# Mutating a nanobody against an S-Ena endospore appendage protein

The starting design was a 114-residue nanobody (VHH) set against a threonine-rich patch of strands and loops on the S-Ena type endospore appendage of Aneurinibacillus aneurinilyticus. All structures here were computed, so every effect on binding is a prediction, not a measurement.

Target sequence: MGCKDGMGFTCCPEKEFVQDKLCCDIRLTTTTATTVYILDSSIACAGLFASGMIKNCNTAVTDTLTVTFLRGTTTIRTITIPAGGCAAFTVSGFDTINVVAAAATPEAPAVGEICITPRYRIG

Starting nanobody: QVQLQESGGGLVQAGGSLRLSCAASGSGFIIVYMGWYRQAPGKQREFVAISISETTLYAGSVKGRFTISRDNAKNTVYLQMNSLEPEDTAVYYCNVFWRRENYWGQGTQVTVSA

Predicted structure:
């Protein structure tokens, strides 16, 4: 029973992945960094492969959101999203997403949305 | 766990310059988030500038006058303050975000006289 038999089998076993779509509002009342996504290392020690988007719902032109994907203490990717903008991403190797708003107070919070589809193997 | 050592504050005439420094120790790694906040007497603490790896952000009131920079080998962040105004008078605090926690320095006084 080899790869060339053509019985609908592949040469190599396909890996099974579970994916979930997660969406959450971002609401920041300070400009200090905030963690908006965590993957526990017990789930995927090599980090995560994920697609998604982050939307900056702020209105003032200078009110950017800076999004950083980290693995432990190492920066994997940084994206700066202008007010009213949206950034779609596919990033691997991270376990944490942090966000910093250029302007945010309790009276005028920074707002946005994150949707992420993480993928990890079963087993 | 993370210790912050600030320096560089003082008294300066309007139009003058100061350079603040903040050295972080105890992490064992390069710190991604290092920044500056300030608090004038009787006012709330306000954002001044932050360095996020290679990305910098500034409060509108200091943009063009202040420059944040970092030396990763020393885990040290700097704030170069030019064209100082009396309204810049405040205690300046170093801020670090590390392992989901914020760390703050003791503050250094900056006084700008007319």
């Amino acid at each position: 029973m080899g790869c060339k038999d053509g019985m609908g089998f592949t040469c190599c076993p396909e890996k099974e992945f579970v994916q979930d779509k997660l969406c959450c509002d971002i609401r920041l009342t300070t400009t200090t960094a905030t963690t908006v996504y965590i993957l526990d290392s017990s789930i995927a020690c090599a980090g995560l492969f994920a697609s998604g988007m982050i939307k900056n719902c702020n209105t003032a032109v200078t009110d950017t959101l800076t999004v950083t994907f980290l693995r432990g203490t190492t920066t994997i990717r940084t994206i700066t999203i202008p007010a009213g903008g949206c950034a779609a991403f596919t990033v691997s190797g991270f376990d944490t997403i942090n966000v910093v708003a250029a302007a945010a107070t309790p009276e005028a919070p920074a707002v946005g949305e994150i949707c992420i589809t993480p993928r990890y193997r079963i087993g | 766990q993370v210790q912050l050592q600030e320096s560089g504050g003082g008294l300066v005439q309007a139009g003058g310059s100061l350079r603040l420094s903040c050295a972080a120790s105890g992490s064992g790694f390069i710190i991604v988030y290092m920044g500056w906040y300030r608090q004038a007497p009787g006012k709330q603490r306000e954002f001044v500038a932050i360095s996020i790896s290679e990305t910098t952000l500034y409060a509108g009131s200091v943009k063009g006058r202040f420059t944040i920079s970092r030396d990763n080998a020393k885990n040290t962040v700097y704030l170069q303050m030019n064209s100082l105004e009396p309204e810049d008078t405040a205690v300046y605090y170093c801020n670090v975000f590390w392992r989901r926690e914020n760390y703050w320095g003791q503050g250094t006084q900056v006084t700008v006289s007319a």

Numbering is sequential along each chain and follows no antibody scheme. Target residues are always marked "target"; all others belong to the nanobody.

In CDR1, Y33 lay against target A33, T68, N98 and V100 and hydrogen-bonded to target T68, while F29 met target T73. I52 in CDR2 rested on target T66 and V100. In CDR3, F97, W98, R100 and N102 met target A33, T73, I38 and T32, respectively. Framework residues Y37, F47 and W104 engaged the loop at target T31 and T32, with Y37 supplying hydrogen bonds.

Each trial was built on, and compared with, the best design so far, called the parent sequence.

## Trial 1: N95P/R100Y

The predicted effect of N95P/R100Y was strongly unfavorable for binding. In CDR3, N95 had grazed target T32 and R100 had leaned on target I38. The variant could not be placed reliably. Proline restricts the backbone and may have distorted the base of the loop, but neither mutation was tested alone.

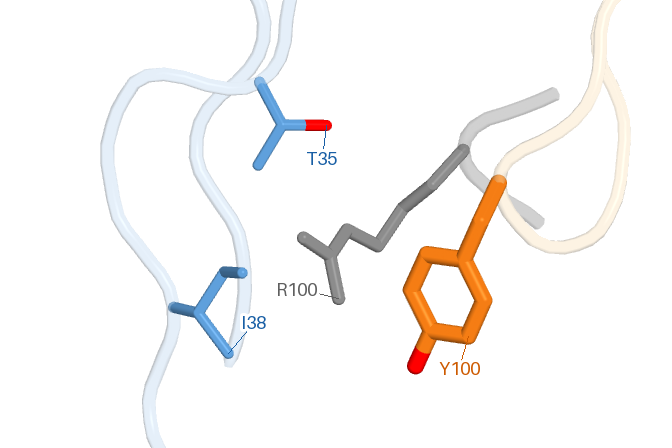
R100Y laid onto the parent's pose near target T35 and I38, with the old side chain gray, the new one orange and target residues blue. Throughout, dashed lines are the polar contacts of just the one model drawn; the text counts only contacts that most of the models share.

## Trial 2: T55V/L57V

Here T55V/L57V was examined, and predicted binding was essentially unaffected. Both CDR2 residues had only skimmed the surface, whereas V55 settled against target T78 and V57 against target A102. Closer contact brought no clear benefit, and the parent sequence stayed.

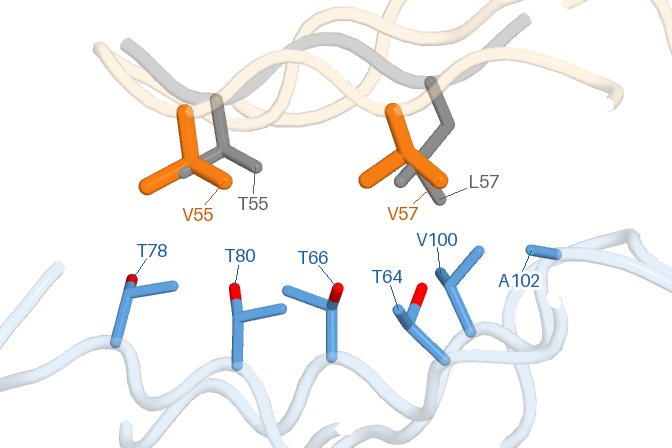
T55V/L57V with target T64, T66, T78, T80, V100 and A102.

## Trial 3: W98H/R99Y

Against the target, W98H/R99Y made for a better predicted binder and became the parent sequence. H98 gave up the tryptophan's contact with target T73, while Y99 brushed that residue where R99 had found no steady partner. V32 in CDR1 also came to rest on target T73, suggesting that the loops fitted around it differently.

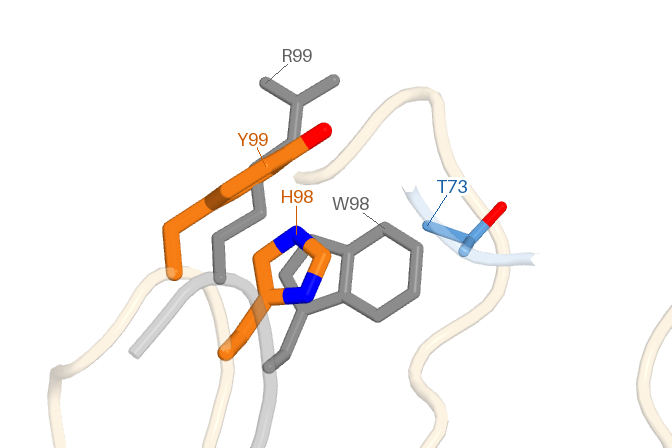
W98H/R99Y beside target T73.

## Trial 4: F97W/R100S

For F97W/R100S, the computed effect on binding was unfavorable. F97 had covered target A33 and T34; the larger W97 met target A33 and N98 instead. S100 lost the arginine's contacts with target T35 and I38, and V32 no longer pressed on target T73. Either mutation could have been responsible, and both were dropped.

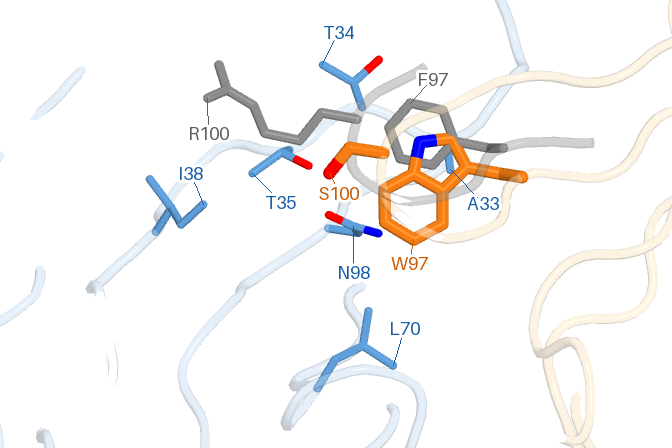
F97W/R100S with target A33, T34, T35, I38, L70 and N98.

## Trial 5: Y33F/S53Y

This trial examined Y33F/S53Y, which diminished predicted binding. In the parent sequence, Y33 hydrogen-bonded to target N98 and S53 to target T75. Phenylalanine lacks the hydroxyl for the first bond, and tyrosine may have been too bulky at position 53. Without a dependable pose, the cause remained uncertain.

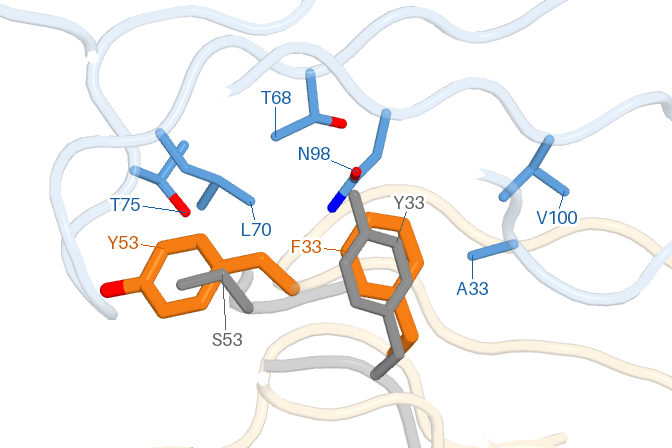
Y33F/S53Y with target A33, T68, L70, T75, N98 and V100.

## Trial 6: V32T/I52V

V32T/I52V made for a far worse predicted binder. V32 had sat against target L70 and T73, and I52 against target T66, T68 and V100. No trustworthy arrangement emerged for the variant. Making one side chain polar while shortening the other plausibly weakened hydrophobic packing.

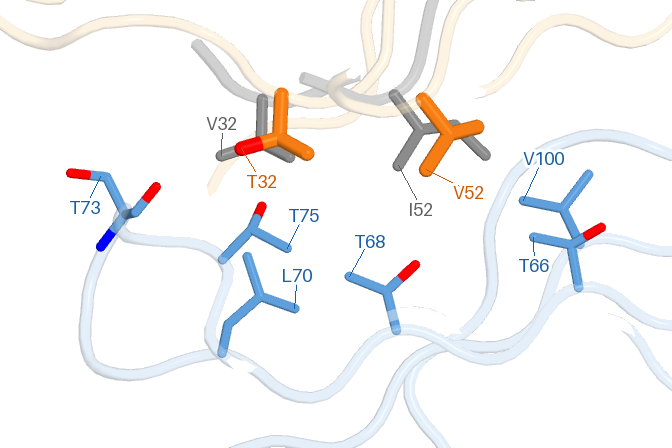
V32T/I52V with target T66, T68, L70, T73, T75 and V100.

## Trial 7: I30L/R100G

The modeled effect of I30L/R100G was favorable for binding, and both mutations were carried forward. L30 grazed target T73, as isoleucine had. G100 surrendered the arginine's packing against target T35 and I38, keeping only a light touch on the former. These contacts did not explain the gain, though they showed that arginine was dispensable.

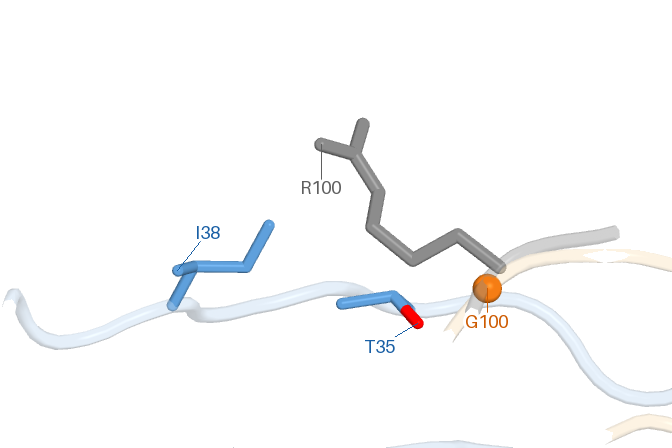
R100G near target T35 and I38.

## Trial 8: S53Q/G100N

When S53Q/G100N was examined, predicted binding was diminished. Q53 hydrogen-bonded to target T75 and N100 to target T35, where the parent's model showed only glancing contacts. New hydrogen bonds do not always repay the cost of shedding water and immobilizing side chains, which may have been the case here.

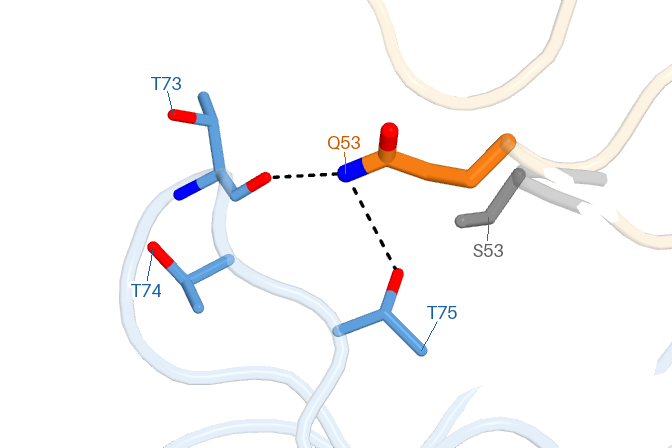
S53Q beside target T73, T74 and T75.

## Trial 9: N95H

Against the target, N95H gave a better predicted binder and entered the parent sequence. Asparagine had scarcely reached target T32, whereas histidine packed against it. The ring probably filled that space better, enough to offset the loss of a hydrogen bond from Y37 to the backbone of target T31.

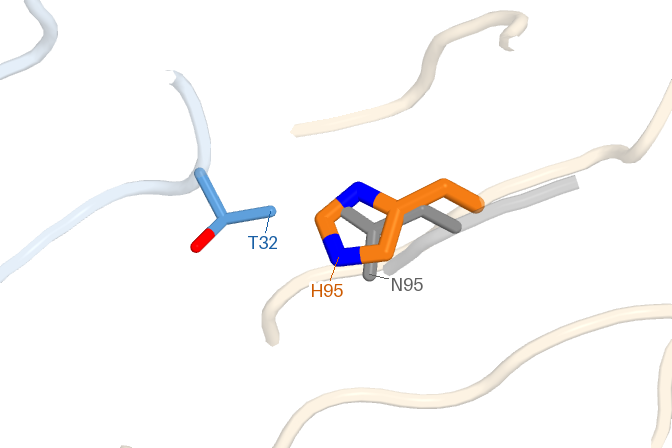
N95H beside target T32.

## Trial 10: E54D/T55V

The predicted effect of E54D/T55V was roughly neutral for binding, so it was not kept. Neither acidic residue at position 54 engaged the target steadily. T55 had skimmed target T66, T78 and T80, and V55 skimmed the first two, consistent with a peripheral role.

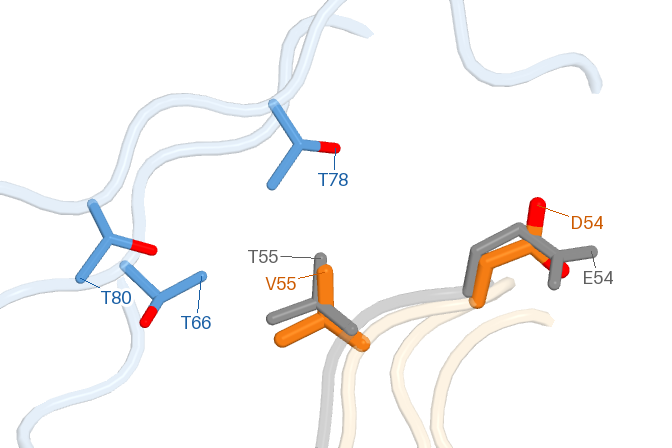
E54D/T55V with target T66, T78 and T80.

## Trial 11: F29R/L30N

Here F29R/L30N was examined. It enhanced predicted binding and was adopted. R29 only brushed target T73, where phenylalanine had packed, and position 30 kept its faint contact with the same residue. This edge of CDR1 evidently accepted polar side chains, but the contacts offered no reason for the improvement.

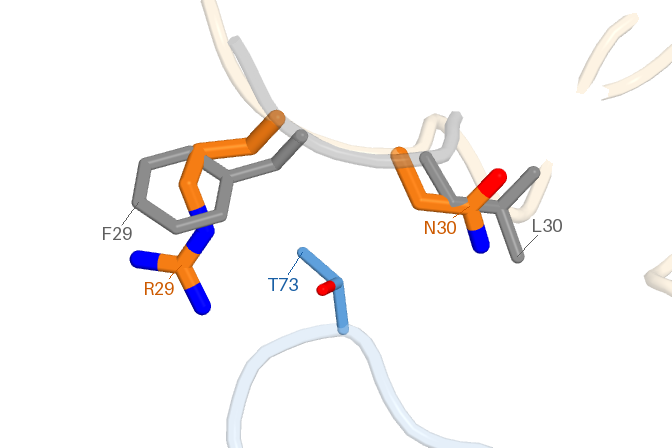
F29R/L30N near target T73.

## Trial 12: N30Q/F97V

N30Q/F97V made for a much worse predicted binder. N30 had been marginal at target T73, while F97 had rested on target A33. The variant had no convincing placement. Loss of the aromatic ring seemed the likelier cause, although the trial did not isolate it.

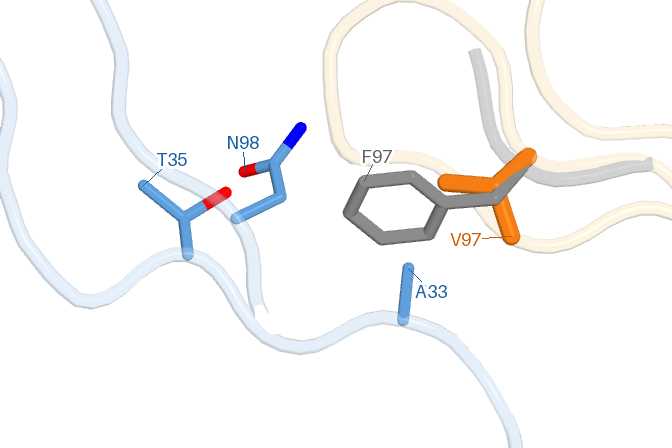
F97V laid onto the parent's pose, with target A33, T35 and N98.

## Trial 13: R29N/Y33V

For R29N/Y33V, the computed effect on binding was strongly unfavorable. N29 sat more closely on target T73 than arginine had. V33 retained target A33 but lost target N98 and V100, including the hydrogen bond. Valine was probably too short to span the surface that the ring had covered.

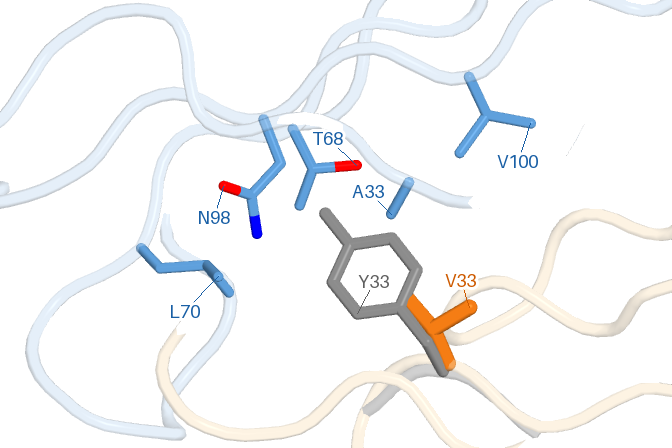
Y33V with target A33, T68, L70, N98 and V100.

## Trial 14: N30T/S53V

This trial examined N30T/S53V, and predicted binding fell. Position 30 still just grazed target T73. S53 had hydrogen-bonded to target T75 in this parent's model, whereas V53 made only slight contact, so losing the hydroxyl may have contributed.

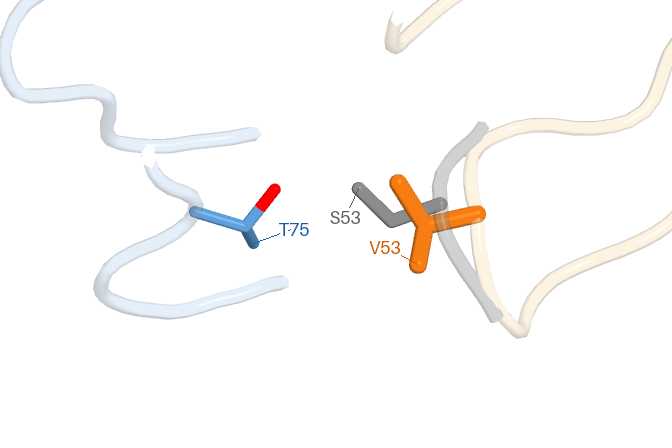
S53V beside target T75.

## Trial 15: Y33W/T55K

Against the target, Y33W/T55K produced a far worse predicted binder. Y33 had fitted against target A33, N98 and V100, with T55 at the fringe near target T66, T78 and T80. The variant could not be positioned with confidence. Tryptophan's bulk, lysine's charge or both may have interfered.

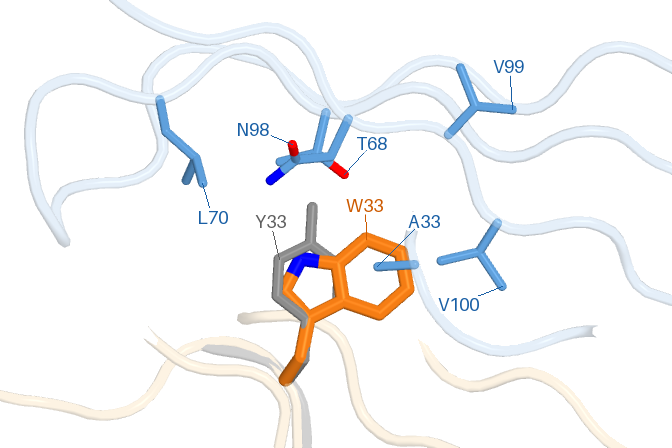
Y33W laid onto the parent's pose, with target A33, T68, L70, N98, V99 and V100.

## Trial 16: Y33F/I52F

The predicted effect of Y33F/I52F was favorable for binding, and the pair joined the parent sequence. F33 lost the hydrogen bond to target N98 but still packed against target A33, N98 and V100, and added target L70. F52 kept the isoleucine's partners, target T66 and V100. I50 gained packing with target V100 and S53 with target T75, while W104 lost its hold on target T32.

The two rings may have suited this patch of methyl-bearing side chains. Y33F had also been part of the losing pair in trial 5, a reminder that a pair's outcome need not apply to each member.

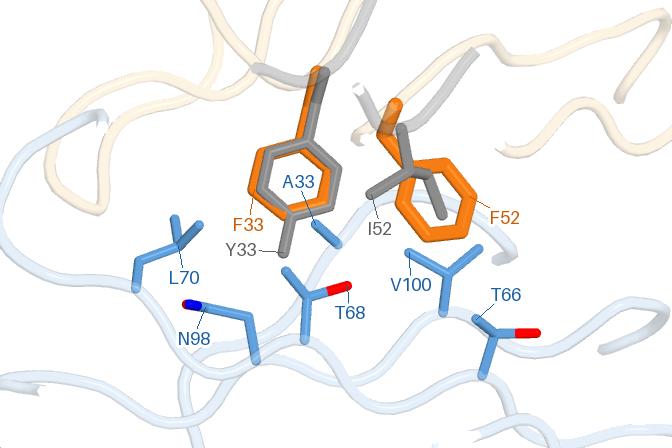
Y33F/I52F with target A33, T66, T68, L70, N98 and V100.

## Trial 17: N30I/Y99R

When N30I/Y99R was examined, modeled binding was diminished. Position 30 remained in faint contact with target T73. Y99 had by now settled against that residue, and arginine made no lasting contact in its place, suggesting that the ring mattered.

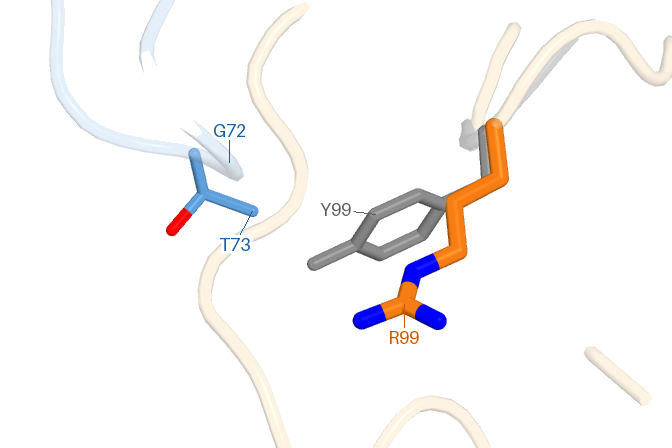
Y99R near target G72 and T73.

## Trial 18: S53N

S53N made for a worse predicted binder and was not kept. Asparagine preserved the serine's packing and hydrogen bond with target T75 and added a bond to target T78, but F33 lost contact with target L70. The larger side chain may have shifted the neighboring hydrophobic packing.

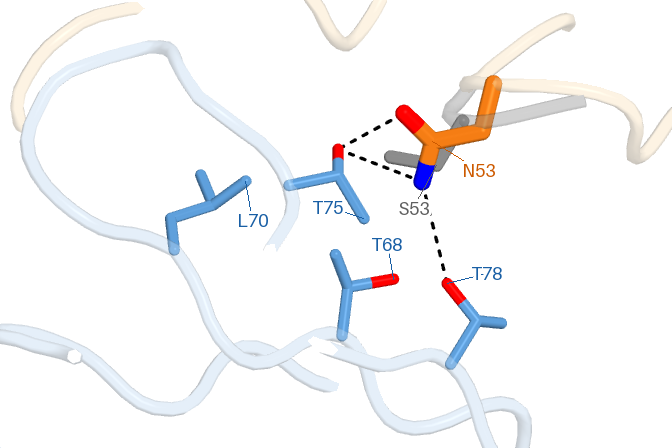
S53N with target T68, L70, T75 and T78.

## The final design

The best design came from trial 16 and was predicted to bind far better than the start. It carried F29R/I30N/Y33F/I52F/N95H/W98H/R99Y/R100G.

Final sequence: QVQLQESGGGLVQAGGSLRLSCAASGSGRNIVFMGWYRQAPGKQREFVAISFSETTLYAGSVKGRFTISRDNAKNTVYLQMNSLEPEDTAVYYCHVFHYGENYWGQGTQVTVSA

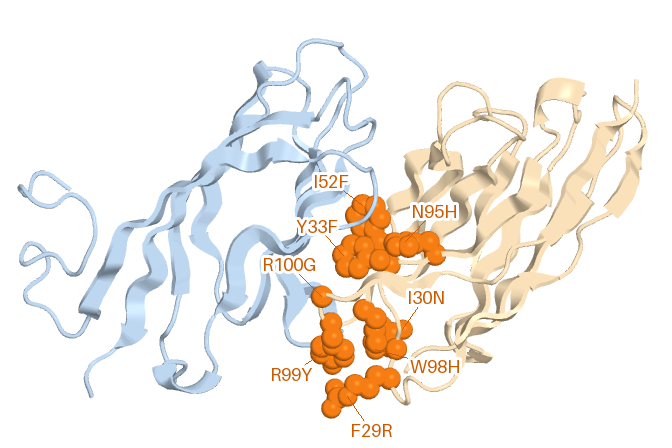
The final complex, with the target pale blue, the nanobody pale orange and side chains that differ from the start as orange spheres.

## What this target wants

The predictions favored a hydrophobic center, with V32, F33, I50 and F52 covering target A33, T66, L70, T73, N98 and V100. They also favored rings in CDR3: H95 on target T32, F97 on target A33 and T34, and Y99 on target T73. A small hydroxyl side chain, S53, suited target T75, while framework Y37 and F47, never mutated, held the loop at target T31 and T32. Among the gains, only N95H was isolated.

The predictions argued against replacing S53, even for an extra hydrogen bond. On the evidence of paired mutations, they also disfavored valine or tryptophan at 33 or 97, proline at 95, arginine at 99, and a polar residue at 32 combined with a shorter one at 52. Conservative changes at 54, 55 and 57 made little difference.